The target was a Fic family protein from Bacteroidaceae, possibly a single domain of it.

Target sequence: MKDSYTPSHTPSDDDFTSSHDEIQNKSDIMTPQDKVFEFCKSPKSIVEIAEMLGVNDRRWVRKKYIAPFIGIKLQMTIPDEPNSQNQKYVSIEK

Starting nanobody binder (both chains numbered sequentially): QVQLVESGGGLVQAEGSLRLSCLVSGDVSFFGIKGWYRQAPGKQREFVARIYFFDRLEYADSVRGRFTISKDNSKKTLYLQMGSLQPEDTAVYYCRLDLLRPYWGQGTQVTVSS

The two are predicted to dock like this:
Amino acid sequence: MKDSYTPSHTPSDDDFTSSHDEIQNKSDIMTPQDKVFEFCKSPKSIVEIAEMLGVNDRRWVRKKYIAPFIGIKLQMTIPDEPNSQNQKYVSIEK
Amino acid sequence: QVQLVESGGGLVQAEGSLRLSCLVSGDVSFFGIKGWYRQAPGKQREFVARIYFFDRLEYADSVRGRFTISKDNSKKTLYLQMGSLQPEDTAVYYCRLDLLRPYWGQGTQVTVSS
């Protein structure tokens, strides 16, 4: 009676692949990371980011889309307290 | 679960107006990128209008000045006000909500007669 969990599917990301195509490709080119970067142009909490992505698992969101990009595309507003409940993330310009 | 339901399509004469609505229902965030697309028979689905974060708006060149996208966050509803309609605007219109993955509505037919 072992249920093997088949995850509903690997997340497929929208690929940012074409810049010369017409308007329809623009709708499909923004990856989840691009959405996070655009959304965080003003400071956002993990709750807000997860809500924007429509994902309930905040730990997964942090692991997948936040932690790898700290210092690259994102910075913490409270870097000395990484686990602060008041922590927000903001995009690094340039 | 997440459902997008378009309404407001129909038959209209050239130079007429229509207002499309897209109700987003389910236990889901309405904070993703929101947009309208259309598909005429035998053609690829094409972008019409979009609301990015911070209410930045984008329109296809073919509809700029004639169509207006808007939203009501409290009703989780996206709108497309279409004015100065031409036969070339005839298509099935789809709403789209971009969360981690895109969600599409079933589409609503808009037919513009000359």
């Amino acid at each position: 009676m072992k249920d093997s969990y088949t995850p509903s599917h690997t997340p497929s990301d929208d690929d940012f692949t074409s810049s010369h195509d017409e308007i329809q490709n623009k709708s499909d080119i923004m990856t989840p990371q691009d959405k996070v970067f655009e959304f965080c142009k003003s400071p956002k909490s993990i709750v807000e980011i997860a809500e924007m992505l429509g994902v309930n698992d905040r730990r997964w969101v942090r692991k997948k889309y936040i932690a790898p990009f700290i210092g690259i595309k994102l910075q913490m507003t409270i870097p000395d307290e990484p686990n602060s409940q008041n922590q927000k993330y903001v995009s690094i310009e340039k | 679960q997440v459902q997008l339901v378009e309404s407001g399509g129909g038959l209209v004469q050239a130079e007429g107006s229509l207002r499309l609505s897209c109700l987003v229902s389910g236990d889901v965030s309405f904070f993703g990128i929101k947009g309208w697309y259309r598909q005429a028979p035998g053609k690829q689905r094409e972008f019409v209008a979009r609301i990015y974060f911070f209410d930045r708006l984008e329109y296809a060149d073919s509809v700029r000045g004639r169509f207006t996208i808007s939203k009501d966050n409290s009703k989780k509803t996206l709108y497309l006000q279409m004015g100065s309609l031409q036969p070339e605007d005839t298509a099935v219109y789809y709403c789209r909500l971009d969360l981690l993955r895109p969600y599409w509505g079933q589409g609503t037919q808009v037919t513009v007669s000359s």

All structures and changes in binding described here were computed, not measured.

Phe53Ile was predicted to be a large loss for binding. In the binder's CDR2, Phe53 had rested against the target's helical residues Lys35, Glu38, Phe39 and Met52. The mutant could not be placed reliably, suggesting that a smaller, branched side chain substituted poorly for the flat ring. The starting design remained the running best.

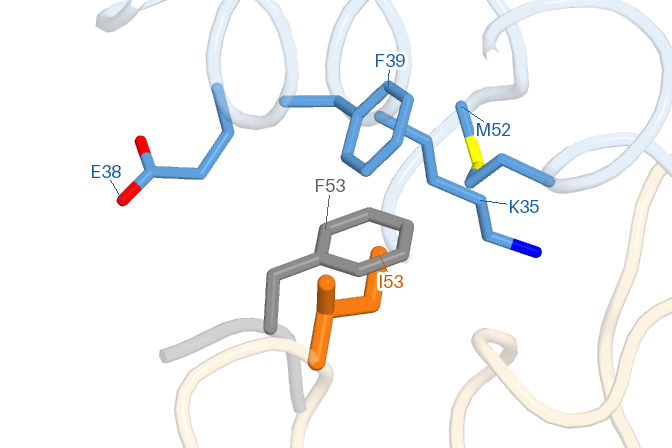
Phe53Ile beside target Lys35, Glu38, Phe39 and Met52, with the old side chain gray, the new one orange and target residues blue. Here and below, any dashes link polar atoms that lie close in one sampled model; a bond that most other predictions lack is treated as absent in the text.

The Asp98Ser/Leu100Asp mutant was classified as strongly affinity-reducing in the prediction. In CDR3, Asp98 had formed a salt bridge with target Lys35, while Leu100 had contacted target Pro32, Val55, Trp60 and Tyr65 and shared a backbone hydrogen bond with target Leu53. No dependable complex emerged. Removing a charge pair and putting a carboxylate among nonpolar groups could each have contributed.

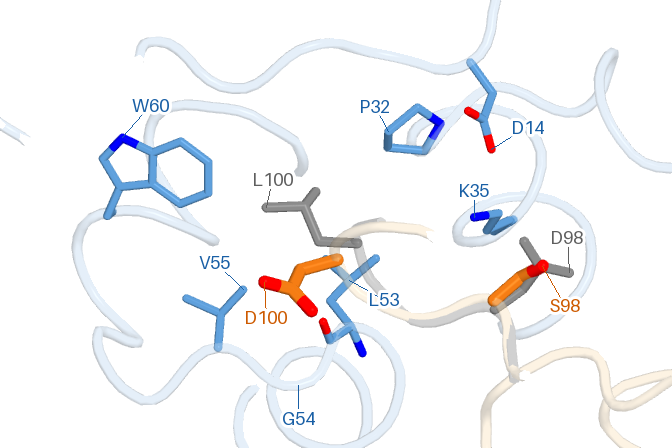
Asp98Ser/Leu100Asp overlaid on the earlier pose, near target Pro32, Lys35, Val55 and Trp60.

With Asp98Trp, the binder was expected to hold the target far more loosely. The bulky, neutral indole could not reproduce the salt bridge to target Lys35, and the binding geometry became uncertain. Lost charge, added size or both may have been responsible.

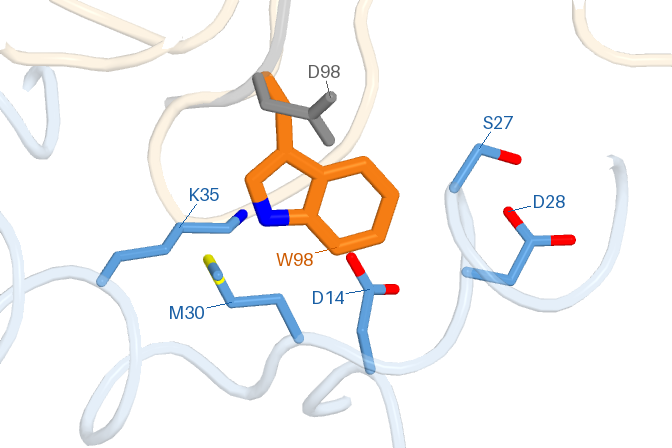
Asp98Trp overlaid on the earlier pose, near target Asp28, Met30 and Lys35.

Predicted binding after Leu100Tyr was far worse than that of the running best. Leucine had fitted against target Pro32, Val55, Trp60 and Tyr65, whereas tyrosine gave no credible arrangement. Its longer, rigid, hydroxyl-tipped ring probably did not suit this largely hydrophobic site.

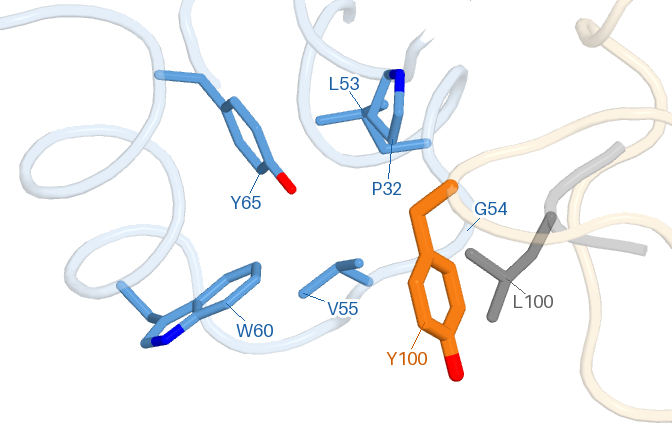
Leu100Tyr among target Pro32, Leu53, Val55, Trp60 and Tyr65.

For the Ser29Ile mutant, the computed strength of binding shrank. Ser29, in CDR1, had touched target Glu51 and hydrogen-bonded to its backbone; isoleucine made no lasting contact. The binder shifted, bringing its Phe31 against target Met52, but this apparently did not make up for losing the polar contact.

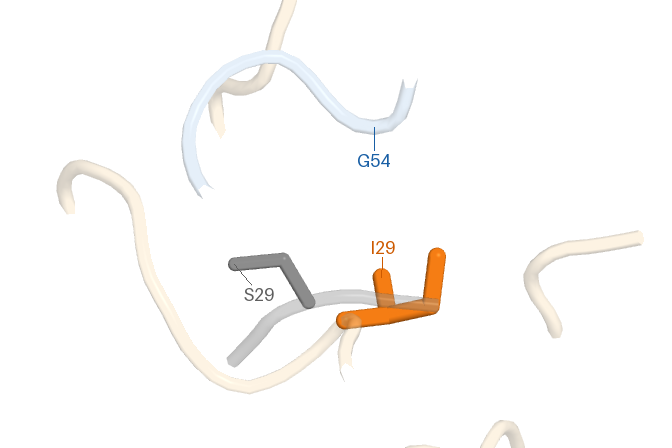
Ser29Ile near target Gly54, with the old binder overlaid on the new pose.

Tyr52His/Phe53Leu was a large predicted loss for binding and left the complex poorly defined. In CDR2, Tyr52 had only grazed target Met30, while Phe53 had lain against target Lys35, Glu38, Phe39 and Met52. Removal of the phenyl ring was the likelier cause, although this mutant did not separate the replacements.

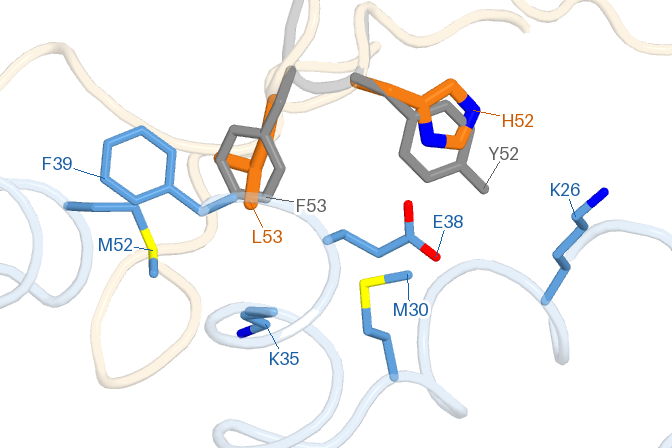
Tyr52His/Phe53Leu overlaid on the earlier pose, near target Met30, Lys35, Glu38, Phe39 and Met52.

Ser29Arg/Leu100Met was classed by the calculation as sharply affinity-reducing. It removed the serine hydroxyl that had bonded to the backbone of target Glu51, and put a flexible, unbranched chain where leucine had met the target's hydrophobic cluster around Trp60. No trustworthy pose was obtained, and neither replacement could be singled out.

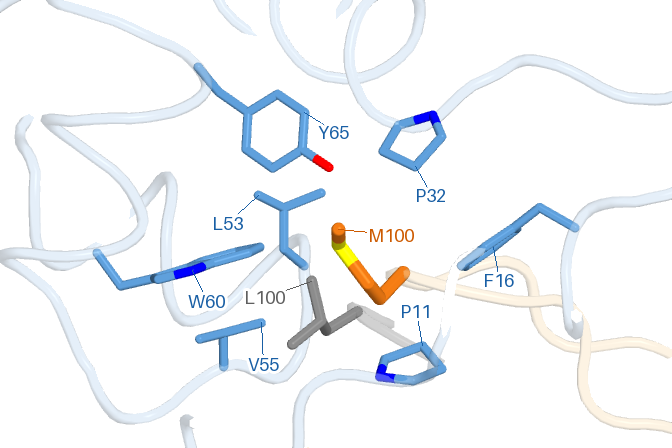
Leu100Met among target Pro32, Leu53, Val55, Trp60 and Tyr65.

The binder carrying Leu99Tyr was predicted to bind much more loosely. Leu99, in CDR3, had hydrogen-bonded through its backbone to target Lys35 and leaned on target Leu53 and Gly54. The mutant found no convincing placement, perhaps because the ring needed more room than this spot offered. The starting design was still the running best.

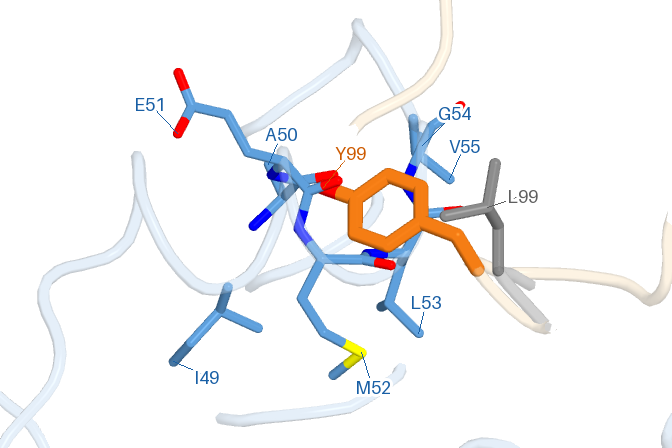
Leu99Tyr overlaid on the earlier pose, near target Met52, Leu53 and Gly54.

Modelled binding after Val28Ile/Phe31Lys was far better than that of the running best. Both replacements lay in CDR1. Position 28 made no persistent contact before or after, and Lys31 lay against target Glu51 as phenylalanine had, though the pose moved. A positive side chain may have suited this acidic neighbor, but no salt bridge appeared, so the contacts did not explain the size of the gain. The pair was carried forward, with neither replacement credited alone.

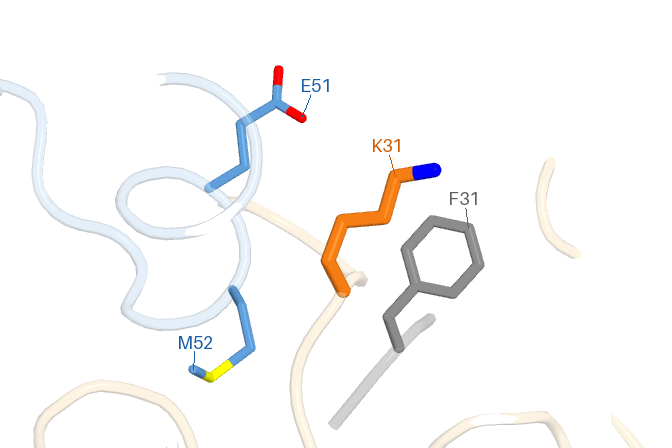
Phe31Lys beside target Glu51 and Met52.

For the Phe54Tyr mutant, the predicted strength of binding grew. Phe54, in CDR2, had rested on Lys41 and Ser42 in a target loop. In an adjusted pose, tyrosine lay against target Ser42 and Lys44 and hydrogen-bonded to both, as well as to the backbones of target Phe39 and Ser42. The added hydroxyl seemingly matched this polar loop while preserving aromatic packing. This mutant became the running best.

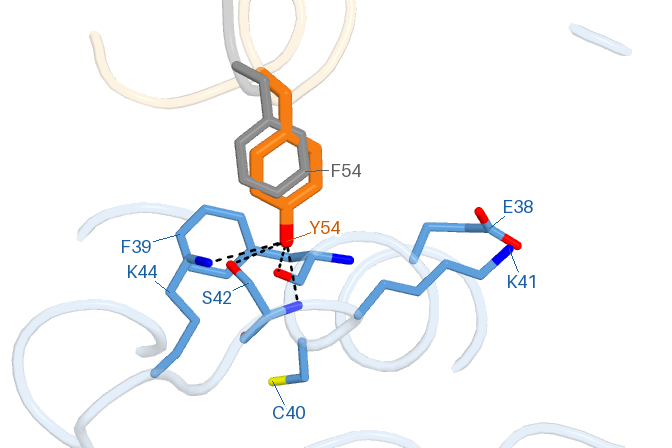
Phe54Tyr beside target Phe39, Lys41, Ser42 and Lys44.

Phe53Leu on its own was a large computed loss for binding. Leucine still reached target Lys35, Phe39 and Met52, but no longer Glu38. As the binder moved, its Tyr54 lost packing and a backbone hydrogen bond with target Ser42, and its framework Tyr37 stopped packing against target Asp28. A new salt bridge from binder Lys31 to target Glu51, and contacts from binder Ile33 to target Ile29 and Met30, did not compensate. The phenyl ring thus appeared to help seat the surrounding interface.

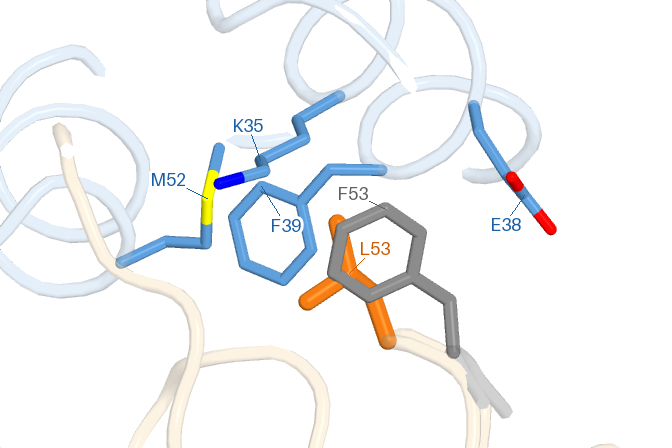
Phe53Leu beside target Lys35, Glu38, Phe39 and Met52.

The Lys31Asn/Phe53Trp mutant fell into the strongly affinity-reducing class by prediction, with no reliable complex. Asparagine removed the positive charge beside target Glu51, and tryptophan enlarged the ring that had contacted target Lys35, Glu38, Phe39 and Met52. That site may have required phenylalanine's particular shape, but the two effects were not separated.

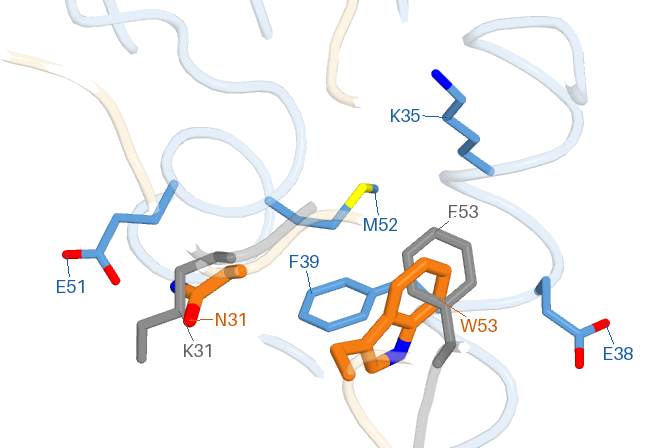
Lys31Asn/Phe53Trp near target Lys35, Glu38, Phe39, Glu51 and Met52.

With Leu100Trp/Arg101Val, the binder was expected to attach far more loosely. In the running best, Leu100 had been surrounded by target Pro11, Pro32, Leu53, Val55, Trp60 and Tyr65, while its CDR3 neighbor Arg101 only brushed target Asp15 and Lys35. The mutant's position on the target was unresolved. Crowding by the indole was plausible, given the tyrosine result, although loss of the arginine could also have mattered.

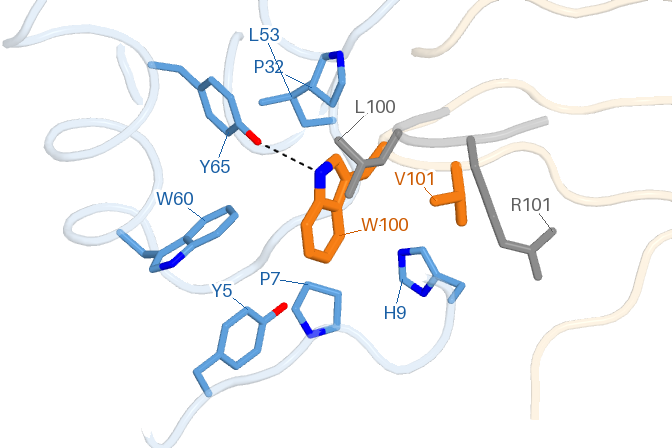
Leu100Trp/Arg101Val near target Tyr5, Pro32, Leu53, Trp60 and Tyr65.

Predicted binding after Leu99Ala was better than that of the running best. Alanine kept the backbone hydrogen bond to target Lys35 and the contact with target Leu53, giving up only Gly54. The binder resettled: its Asp27 hydrogen-bonded to target Asn56, its Ile28 met target Gly54, and its Arg96 regained a salt bridge to target Asp28 that the starting design had made. Binder Ser29 lost its hydrogen bond to the target Glu51 backbone, and binder Leu100 left target Pro11. Together with Leu99Tyr, this suggested that less bulk at position 99 allowed better seating. The replacement was kept.

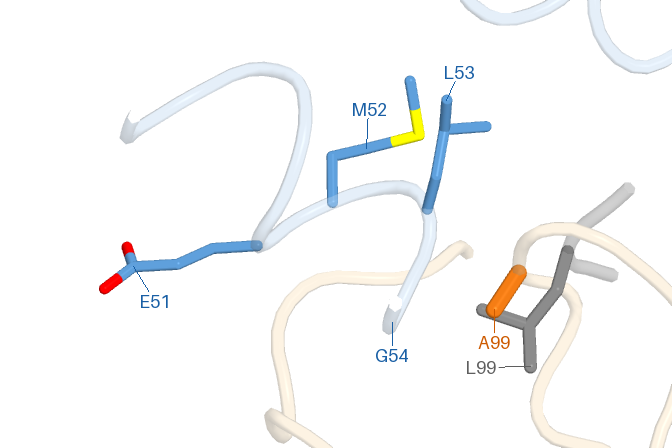
Leu99Ala beside target Met52, Leu53 and Gly54.

For the Tyr52Gly/Arg101Leu mutant, the modelled strength of binding declined. Tyr52 had lightly touched target Ser27 and Met30, and Arg101 target Asp3 and Lys35. Glycine made no stable contact, while leucine reached target Tyr5. In the altered pose, binder Ser29 recovered its hydrogen bond to the target Glu51 backbone, but binder Arg96 lost its packing and salt bridge with target Asp28, and binder Tyr54 stopped packing against target Lys44. These peripheral replacements therefore seemed to disturb contacts elsewhere, and were not retained.

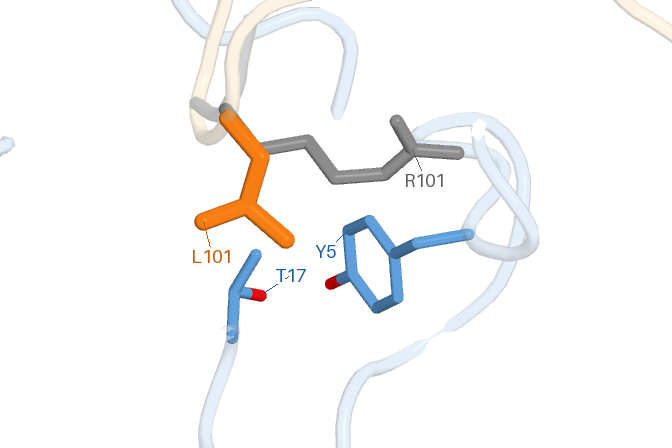
Arg101Leu near target Tyr5 and Thr17, with the old binder overlaid on the new pose.

Ser29Arg was predicted to be roughly binding-neutral. Serine by then merely touched target Glu51; arginine kept that contact and added a salt bridge. The cost of desolvating and ordering a long charged side chain may have offset the new interaction. The running best was unchanged.

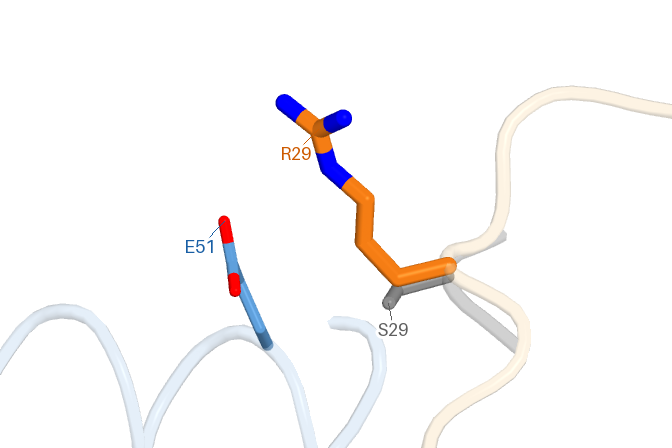
Ser29Arg beside target Glu51.

The best design overall combined Val28Ile/Phe31Lys/Phe54Tyr/Leu99Ala. It had a confidently modelled interface and was predicted to bind far better than the starting design.

Final sequence: QVQLVESGGGLVQAEGSLRLSCLVSGDISFKGIKGWYRQAPGKQREFVARIYFYDRLEYADSVRGRFTISKDNSKKTLYLQMGSLQPEDTAVYYCRLDALRPYWGQGTQVTVSS

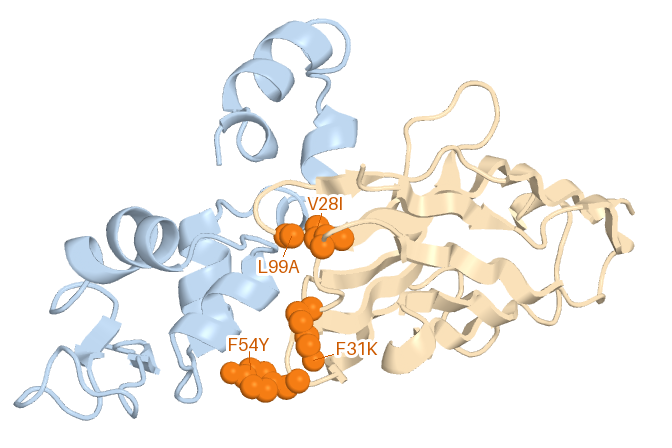
The final complex, with the target pale blue, the binder pale orange and the side chains that differ from the start as orange spheres.

The predictions favored two closely fitted hydrophobic anchors on the binder: Phe53 against target Lys35, Glu38, Phe39 and Met52, and Leu100 against target Pro32, Leu53, Val55, Trp60 and Tyr65. Every mutant that altered either fared much worse, although several carried a second replacement. Around these anchors, they favored an acidic residue at binder position 98 for target Lys35, a small side chain at 99, and tyrosine at 54 for the target loop around Ser42. Target Asp28 was met by the binder's Arg50 and Arg96 through salt bridges and by its Tyr37 through a hydrogen bond, though these positions were never varied. In CDR1, Ile28 and Lys31 were favored as a pair, and position 29 accepted serine or, in the final background, arginine. The predictions argued against isoleucine at 29, aliphatic substitutes at 53, bulky aromatics at 98 to 100, and new contacts gained at the expense of established ones.